A nanobody on the helical face of a DUF4911 domain protein

The surface at stake is a patch of two helical stretches on a bacterial DUF4911 domain-containing protein. Its middle is greasy, with aromatic and aliphatic side chains side by side, and charged and polar residues sit along one flank. A binder here has to fill the greasy part snugly and keep its charges matched at the edge. The binder is a nanobody, a single antibody domain that reaches its target mostly through three loops, CDR1, CDR2 and CDR3. Every structure here is computed, and every effect on binding comes from a structure prediction model's scoring of the interface, not from an experiment.

Target sequence: MNPPTEIVLRTFKIEPKEIVFIKAILESYEGMVVMRTLEVGQPIIELLIAHDFSETIARVLEDLKKQVVLEEVPRPENAPSWP
Starting nanobody: QVQLQQSGGGLVQAGGSLRLSCAASGRTSSIYAVGWFRQAPGKEREFVGGILWIGGLTTYADSVRGRFTISRDDAKATVYLQMNSLKPEDTAVYYCATGRVPSVIFTASEADIWGQGTQVTVSS

Co-folded model of the target and the binder:
């Protein structure tokens, strides 16, 4: 089995009340996507998406947008590196 | 409030196929997952498989993996259980249920709303 070769980063502004719900959903897709919070006050979240699962995660995001506000925004220039 | 209305089922010969339907109505935006369960006489309800409402992730019990498929029609708010290569041991009353947690697997005690059940009988 070859390892994944590419990662896609996507950044979203969400409402604070939805953080727990969104995190719980993405945990069901562990191995395909990882979430972190970049800015707590207006939470801005960043998703690290394995390239091979981009279409799967795009469907997850499309379904999420039907229930919560999920506004894609540019990645902040000072965003920390992923560990 | 969510209501689940089941349809399908019946008598089929071993090796045959059936499709069960579970139509959700009411506040369907509050559904996290739909699970299928079955109960043979004298046994507890057992998990058959489930589908997560967001993203469509599915999982199946080992006894049905490869033979049963769960799908969802968003426009109709309906979940289907396609049962192929049926065996006499698949004979049971089948139930759909909503889960209380955002998980594709949940126990009968973690279920919130149940459908009314439908009999599936597989003859040899």
């Amino acid at each position: 089995m070859n390892p994944p070769t590419e990662i896609v980063l996507r950044t979203f502004k969400i409402e604070p009340k939805e953080i727990v719900f969104i995190k719980a959903i993405l945990e069901s897709y562990e191995g395909m996507v990882v979430m972190r919070t970049l800015e707590v006050g207006q939470p801005i979240i960043e998703l690290l998406i394995a390239h091979d699962f981009s279409e799967t995660i795009a469907r997850v995001l499309e379904d999420l947008k039907k229930q919560v506000v999920l506004e894609e925004v540019p990645r902040p220039e000072n965003a920390p590196s992923w560990p | 409030q969510v209501q689940l209305q089941q349809s399908g089922g019946g008598l089929v010969q071993a090796g045959g196929s059936l499709r069960l339907s579970c139509a959700a109505s009411g506040r369907t935006s509050s559904i996290y997952a739909v699970g299928w369960f079955r109960q043979a006489p004298g046994k507890e309800r057992e998990f058959v498989g489930g589908i997560l409402w967001i993203g469509g992730l599915t999982t199946y019990a080992d006894s049905v993996r490869g033979r049963f498929t769960i799908s969802r029609d968003d426009a109709k708010a309906t979940v289907y259980l396609q049962m192929n290569s049926l065996k006499p041991e698949d004979t049971a009353v089948y139930y759909c249920a909503t889960g209380r947690v955002p998980s594709v697997i949940f126990t009968a005690s973690e279920a919130d709303i149940w459908g009314q059940g439908t009999q599936v009988t597989v003859s040899s």

Residues are numbered sequentially along each chain. On the target, the patch comprises F21, A24, I25, S28 and Y29 from one stretch and R59, V60, D63, L64, K66 and Q67 from the other. In the starting design, CDR2 does most of the work. The binder's I54 sits among F21, I25, V60, D63, L64 and Q67, L52 and L57 lie against Y29, and the backbone of G55 hydrogen-bonds to D63. Y32 in CDR1 covers F21, and P102 in CDR3 rests on A24. In the framework, R72 forms a salt bridge with D63, while D74 pairs with K66 but also sits near the like-charged D63.

Is binding gained or reduced with G56F? G56 is in CDR2, beside the glycine that bonds to D63, and it only grazes the target's Y29.

Result: Reduced, and by a large margin, in the prediction. The model finds no placement it trusts for this mutant, so there are no new contacts to read. A likely reason is bulk: phenylalanine puts a large ring where there was no side chain. The starting design remains the best design so far.

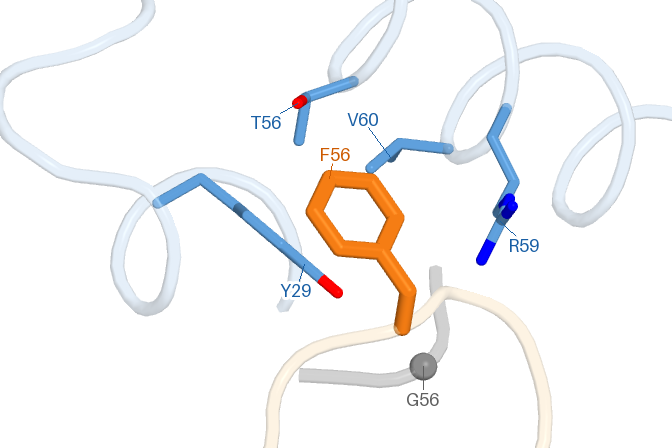
G56F laid onto the earlier design's pose, near target residues Y29, T56, R59 and V60, with the old side chain in gray, the new one in orange and the target's residues in blue. The close-ups each come from a single predicted structure, whose polar contacts are dashed; only those that persist from model to model count as bonds in the text.

Say we engineered Y32M into the binder. Gain, loss, or no real change in binding? Y32, in CDR1, lies against the target's F21.

Result: No real change is predicted. M32 covers F21 just as Y32 does, which suggests that a flexible greasy side chain can stand in for the aromatic ring. The substitution is not carried forward.

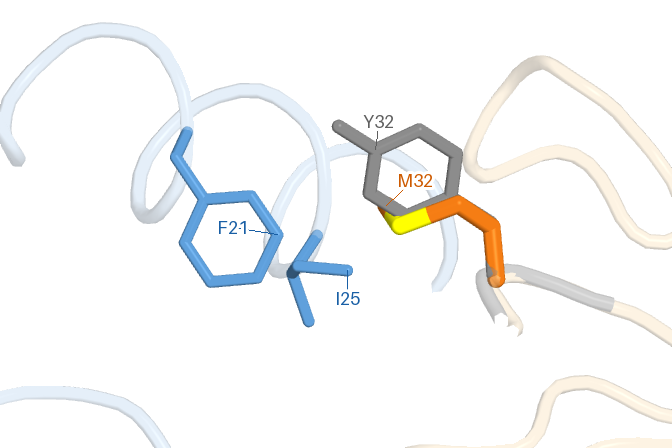
Y32M, with target residues F21 and I25.

Does the G55F/P102H variant represent an improvement in binding to the target? G55 offers its backbone to D63 from CDR2, and P102 rests on A24 from CDR3.

Result: No, a large regression is predicted, and the interface can no longer be placed with confidence. Phenylalanine's bulk at 55 and histidine's polarity against a greasy surface are both plausible causes, but the pair cannot separate them. The starting design still stands.

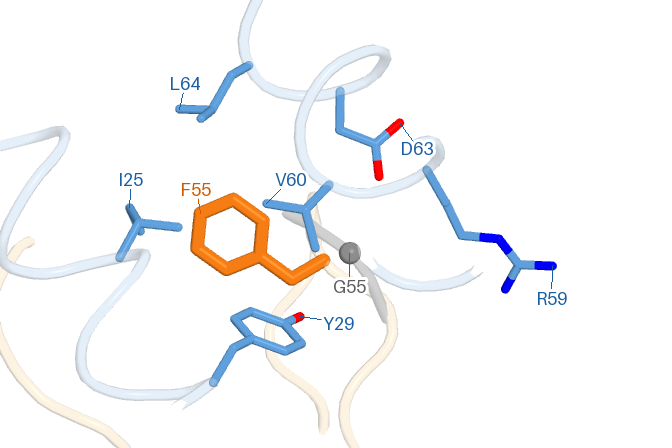
G55F laid onto the earlier design's pose, near target residues I25, Y29, R59, V60, D63 and L64.

Does S29T/G55E damage binding to the target? S29, in CDR1, makes only light contact with Q67, while G55 again supplies the backbone bond to D63.

Result: It does; predicted binding suffers badly, and no reliable pose emerges. E55 would bring a negative charge close to the negative D63, a probable problem, though S29T changes at the same time. The best design so far is unchanged.

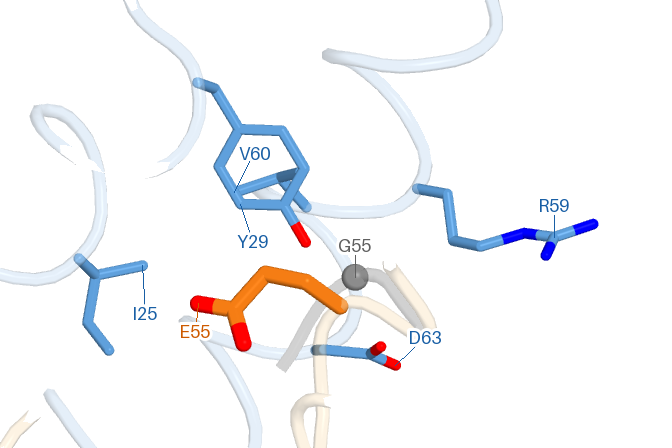
G55E laid onto the earlier design's pose, near target residues I25, Y29, R59, V60 and D63.

Suppose W53L were introduced into the binder. What would happen to its binding? W53 is a large CDR2 side chain that merely brushes D63 and Q67.

Result: It would likely improve, the model predicts. L53 itself touches only D63, and lightly. The gains appear around it: L52 now reaches I25, P102 reaches F21 and I25, and D74 no longer sits close to the like-charged D63. Perhaps the smaller side chain lets its neighbours settle closer. W53L becomes the best design so far.

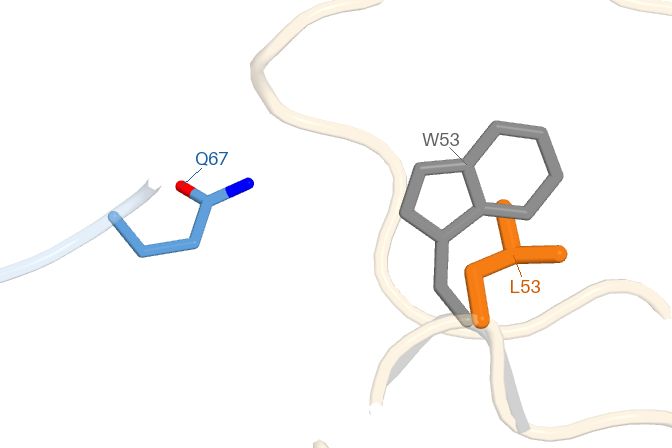
W53L, with target residue Q67.

Is binding gained or reduced with L53W/L57K? This mutant restores the tryptophan at 53 and also replaces L57, a CDR2 residue that lies against S28 and Y29 and makes a backbone hydrogen bond to Y29.

Result: Reduced, by a large predicted margin. The pose shifts, W53 has no lasting contact, and K57 just grazes S28, without the bond to Y29. L52 also loses I25, and P102 loses F21. A charged lysine is a poor substitute for leucine on a greasy surface, but the return of W53 may contribute too. The W53L design is kept.

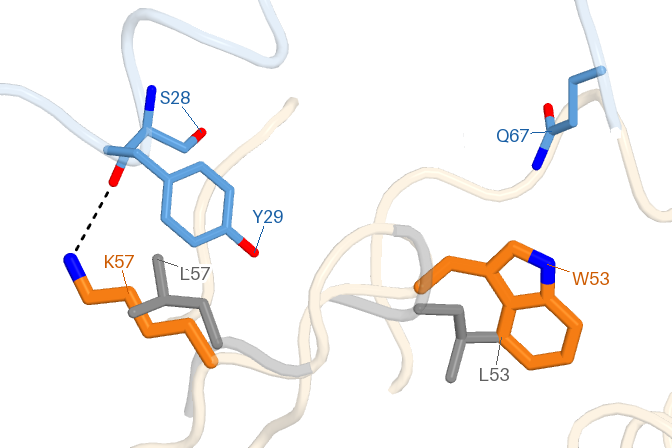
L57K and L53W, with target residues S28, Y29 and Q67.

Say we engineered Y32L/S103R into the binder. Gain, loss, or no real change in binding? Y32 covers F21, and S103, in CDR3, lightly touches S28.

Result: Gain, in the prediction. L32 still covers F21 and R103 still only touches S28. Elsewhere the contacts are mixed: D74 gains a salt bridge with R59, but R72 comes near that same positive charge, L52 loses I25 and P102 loses F21. The new salt bridge may help, though neither substitution can be credited alone. Both are carried forward.

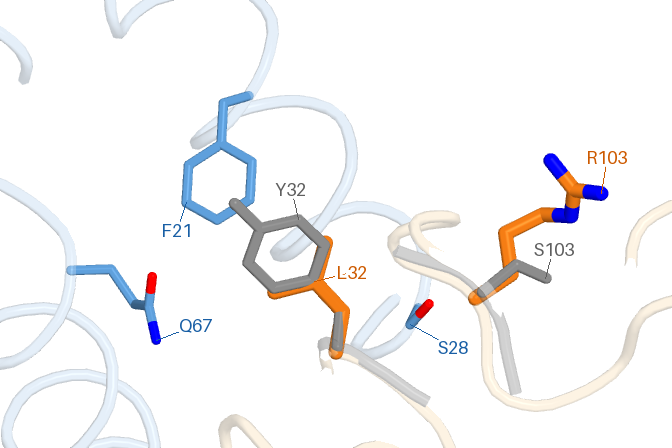
Y32L and S103R, with target residues F21, S28 and Q67.

Does the L52I variant represent an improvement in binding to the target? L52, in CDR2, packs against Y29.

Result: No, a large regression is predicted. I52 makes only light contact with S28 and Y29, and the salt bridge between D74 and R59 disappears. Both side chains are greasy, so shape is the likelier issue: isoleucine's branching seems to fit less well here. L52 stays.

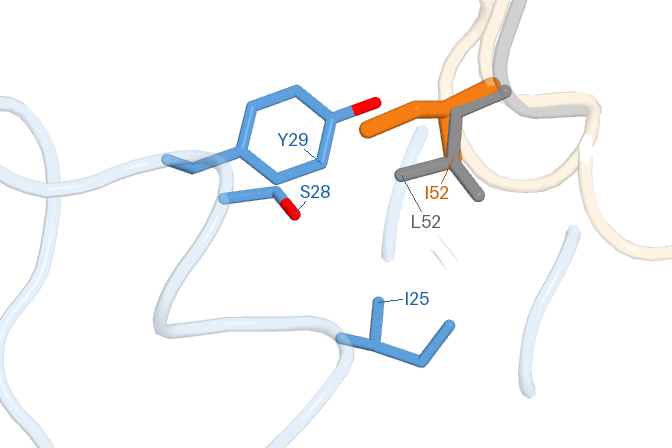
L52I, with target residues I25, S28 and Y29.

Does S29Q/L52M damage binding to the target? The backbone of S29 now hydrogen-bonds to Q67, and L52 lies on Y29.

Result: It does; predicted binding is plainly weaker. Yet Q29 keeps the backbone bond, and M52 touches I25 and S28 as well as Y29. The contacts do not explain the loss, and the two substitutions cannot be told apart. The Y32L/S103R design stays in front.

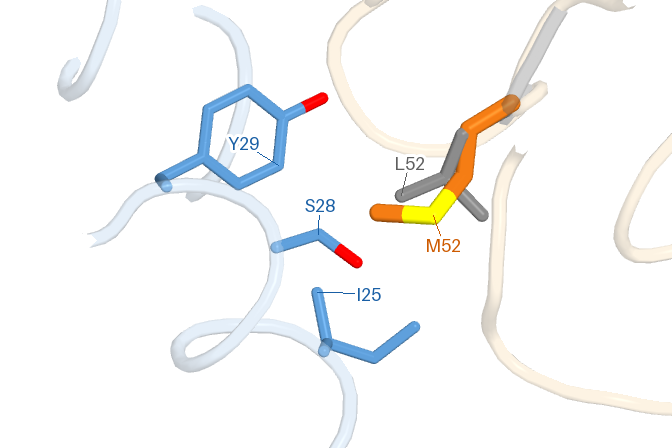
L52M, with target residues I25, S28 and Y29.

Suppose L32H/G55S were introduced into the binder. What would happen to its binding? L32 covers F21, and the backbone of G55 bonds to D63.

Result: It would probably weaken severely, with no dependable pose predicted. Histidine is more polar than leucine and so less suited to covering F21, while serine adds a side chain where glycine had none. Either could matter. Neither is kept.

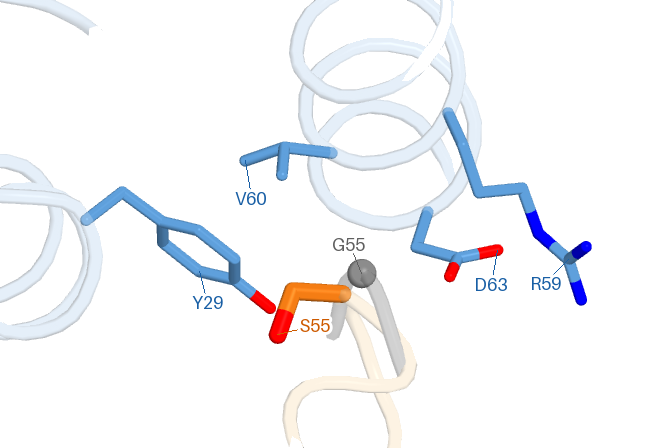
G55S laid onto the earlier design's pose, near target residues Y29, R59, V60 and D63.

Is binding gained or reduced with L53I/P102L? L53 lightly touches D63, and P102 packs against A24 and I25.

Result: Reduced, heavily, according to the model, which cannot place the mutant with confidence. Both new residues are greasy, so polarity is not the explanation. Losing proline's rigidity in CDR3 may play a part, but the pair leaves that open. The best design so far is unchanged.

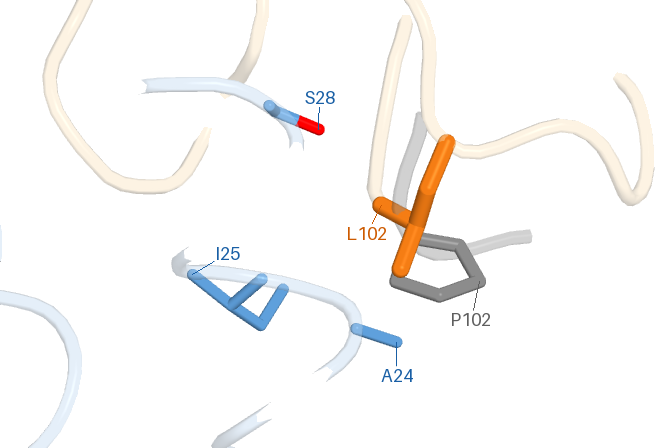
P102L, with target residues A24, I25 and S28.

Say we engineered G55F, this time alone, into the binder. Gain, loss, or no real change in binding? G55 still makes its backbone bond to D63.

Result: Loss, and a large one, is predicted, again without a trustworthy pose. With no second substitution to share the blame, this result points to position 55 itself, where a bulky ring probably does not fit. G55 stays.

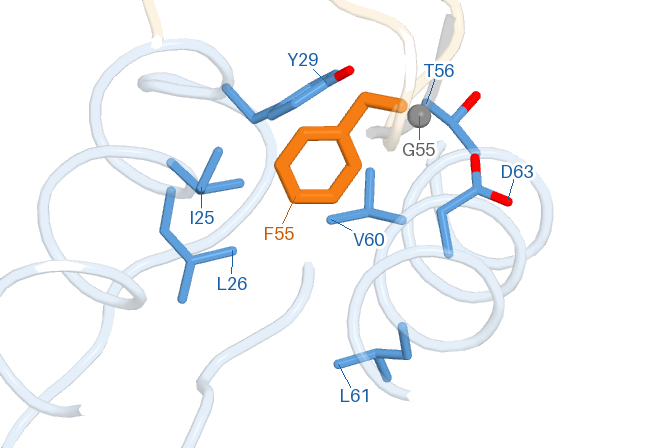
G55F laid onto the earlier design's pose, near target residues I25, L26, Y29, T56, V60, L61 and D63.

Does the L53I/I54V variant represent an improvement in binding to the target? L53 grazes D63. I54 packs among F21, I25, D63 and L64, and its backbone bonds to Y29.

Result: No, a large regression is predicted. I53 touches D63 as lightly as before. V54 keeps the backbone bond and gains V60 but loses F21, and the salt bridge between D74 and R59 goes too. Valine is smaller than isoleucine and may underfill the site, though L53I could share the cost. Neither is carried forward.

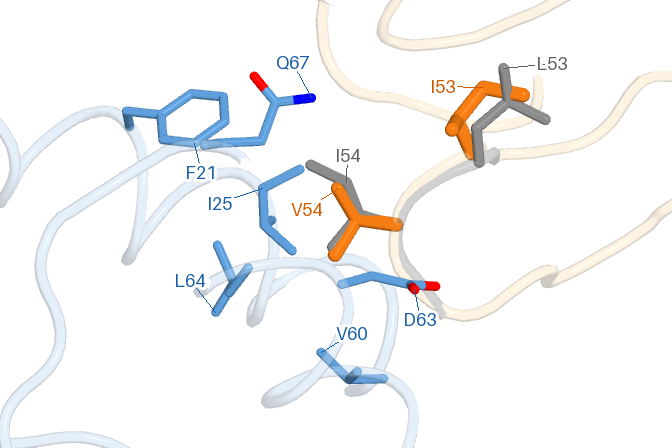
I54V and L53I, with target residues F21, I25, V60, D63, L64 and Q67.

Does L32M/I54K damage binding to the target? L32 covers F21, and I54 sits at the greasy centre of the patch.

Result: It does; predicted binding collapses, and the pose with it. Lysine would place a positive charge among greasy side chains, the likelier culprit, since methionine at 32 was tolerated in place of tyrosine. The pair does not prove it. I54 stays.

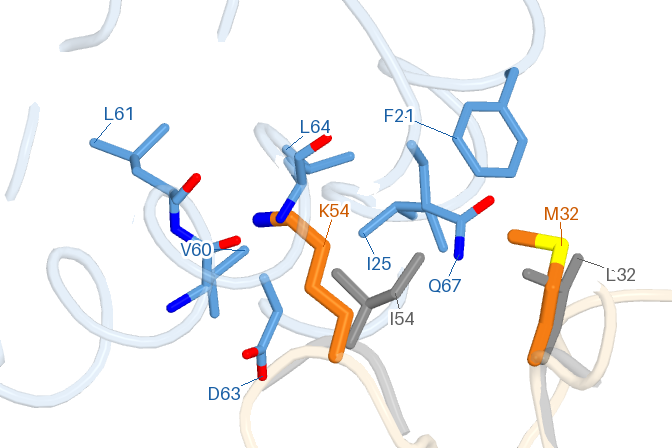
I54K and L32M laid onto the earlier design's pose, near target residues F21, I25, V60, L61, D63, L64 and Q67.

Suppose S29G/L52Y were introduced into the binder. What would happen to its binding? S29 makes a backbone bond to Q67, and L52 packs against Y29.

Result: It would probably weaken greatly, with no confident pose to examine. Tyrosine is larger and more polar than leucine, which may not suit this spot, but S29G cannot be excluded as a cause. The best design so far holds.

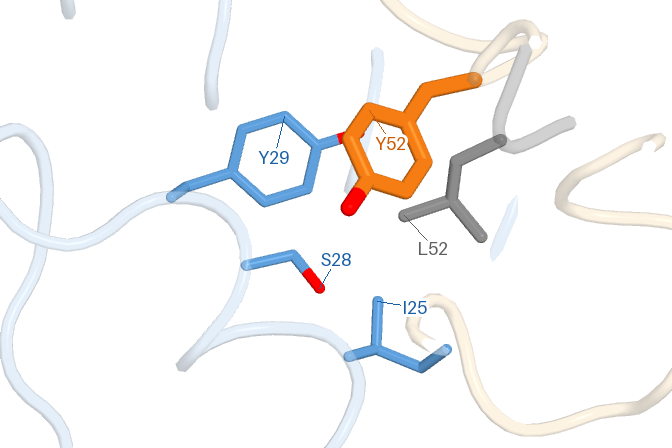
L52Y, with target residues I25, S28 and Y29.

Is binding gained or reduced with L32I/V104A? L32 covers F21, and V104, in CDR3, lightly touches S28.

Result: Gained, in the prediction. I32 packs against both F21 and Q67, while A104 has no lasting contact. L52 regains I25 and P102 regains F21. The broader greasy contact is a reasonable explanation, but the two substitutions share the credit. Both are carried forward.

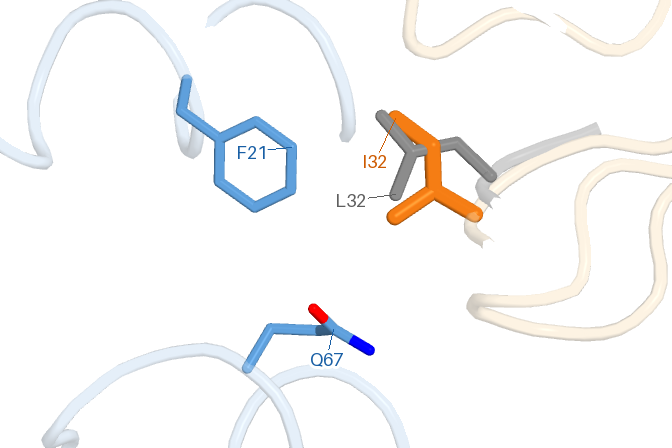
L32I, with target residues F21 and Q67.

Say we engineered I105K into the binder. Gain, loss, or no real change in binding? I105, in CDR3, has no lasting contact with the target.

Result: No real change is predicted. K105 makes no lasting contact either, and although P102 loses F21, the overall prediction hardly moves. A residue away from the interface can probably change character at little cost. The substitution is not kept.

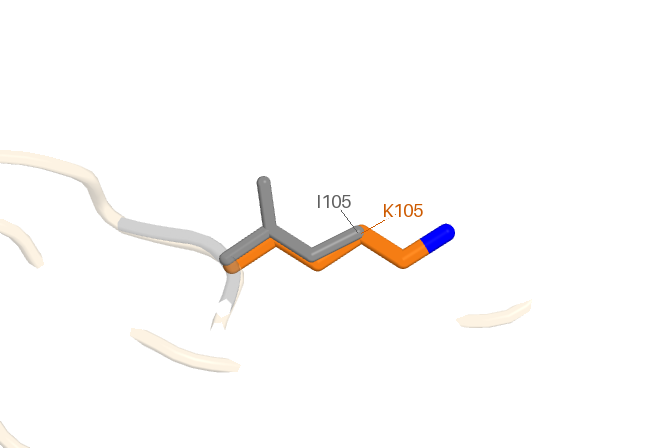
I105K, with no target residue close enough to be drawn.

Does the R100G variant represent an improvement in binding to the target? R100, also in CDR3, has no lasting contact.

Result: No; predicted binding is neither better nor worse. G100 touches nothing either. The salt bridge between D74 and R59 is lost, yet the outcome barely changes, so that bridge may not be essential. R100 stays.

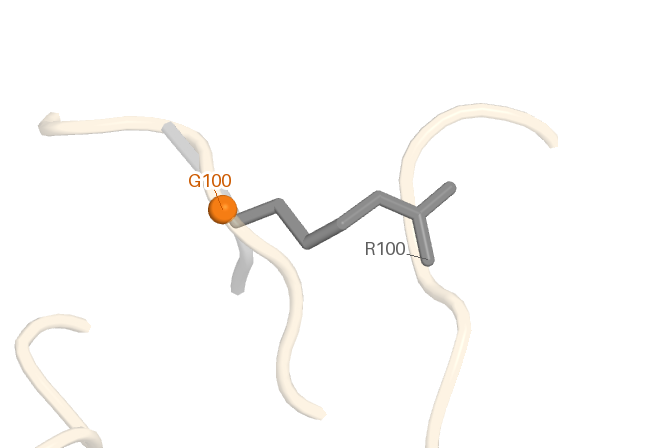
R100G, with no target residue close enough to be drawn.

The overall best is therefore the L32I/V104A mutant, which differs from the starting design by Y32I, W53L, S103R and V104A. Its predicted binding is far better than the start's, with a confidently modelled interface.

Final nanobody: QVQLQQSGGGLVQAGGSLRLSCAASGRTSSIIAVGWFRQAPGKEREFVGGILLIGGLTTYADSVRGRFTISRDDAKATVYLQMNSLKPEDTAVYYCATGRVPRAIFTASEADIWGQGTQVTVSS

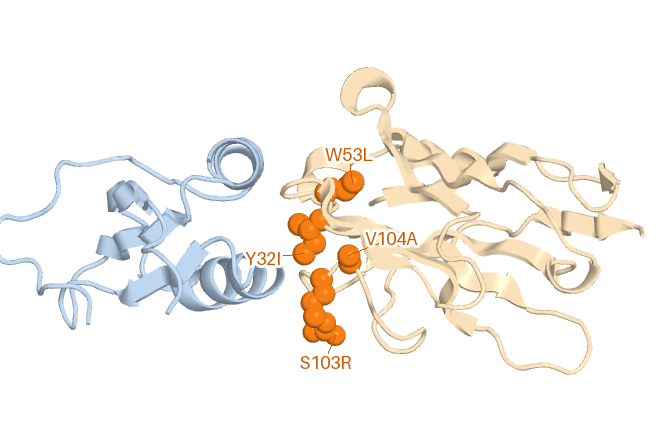
The whole final complex, with the target in pale blue, the binder in pale orange and the side chains that differ from the start as orange spheres.

What does this target want from a binder? The predictions favor a greasy, closely fitted CDR2. Position 54 holds the centre, where isoleucine meets F21, I25, D63 and L64; valine and lysine both appear in failing pairs. Position 52 favors leucine against I25 and Y29, since isoleucine alone costs a great deal, and methionine and tyrosine fail in pairs. Leucine also serves at 57, against S28 and Y29, where lysine fails alongside another change.

Glycine is favored at 55, with its backbone facing D63. Phenylalanine fails there by itself, and glutamate and serine fail in pairs. Phenylalanine fails at 56 too, so bulk in this turn is best avoided. At 53, leucine beats tryptophan, while isoleucine appears only in failing pairs.

Around CDR2, position 32 wants a greasy side chain over F21. Methionine matches tyrosine, leucine and isoleucine arrive in improving pairs, and histidine in a failing one. Proline is the safest choice at 102, against F21, A24 and I25. At the charged edge, a positive residue at 72 suits D63, and a negative one at 74 can pair with R59, though that second bridge looks dispensable. Positions 100 and 105 lie off the interface and tolerate change, which leaves them freer for other design goals.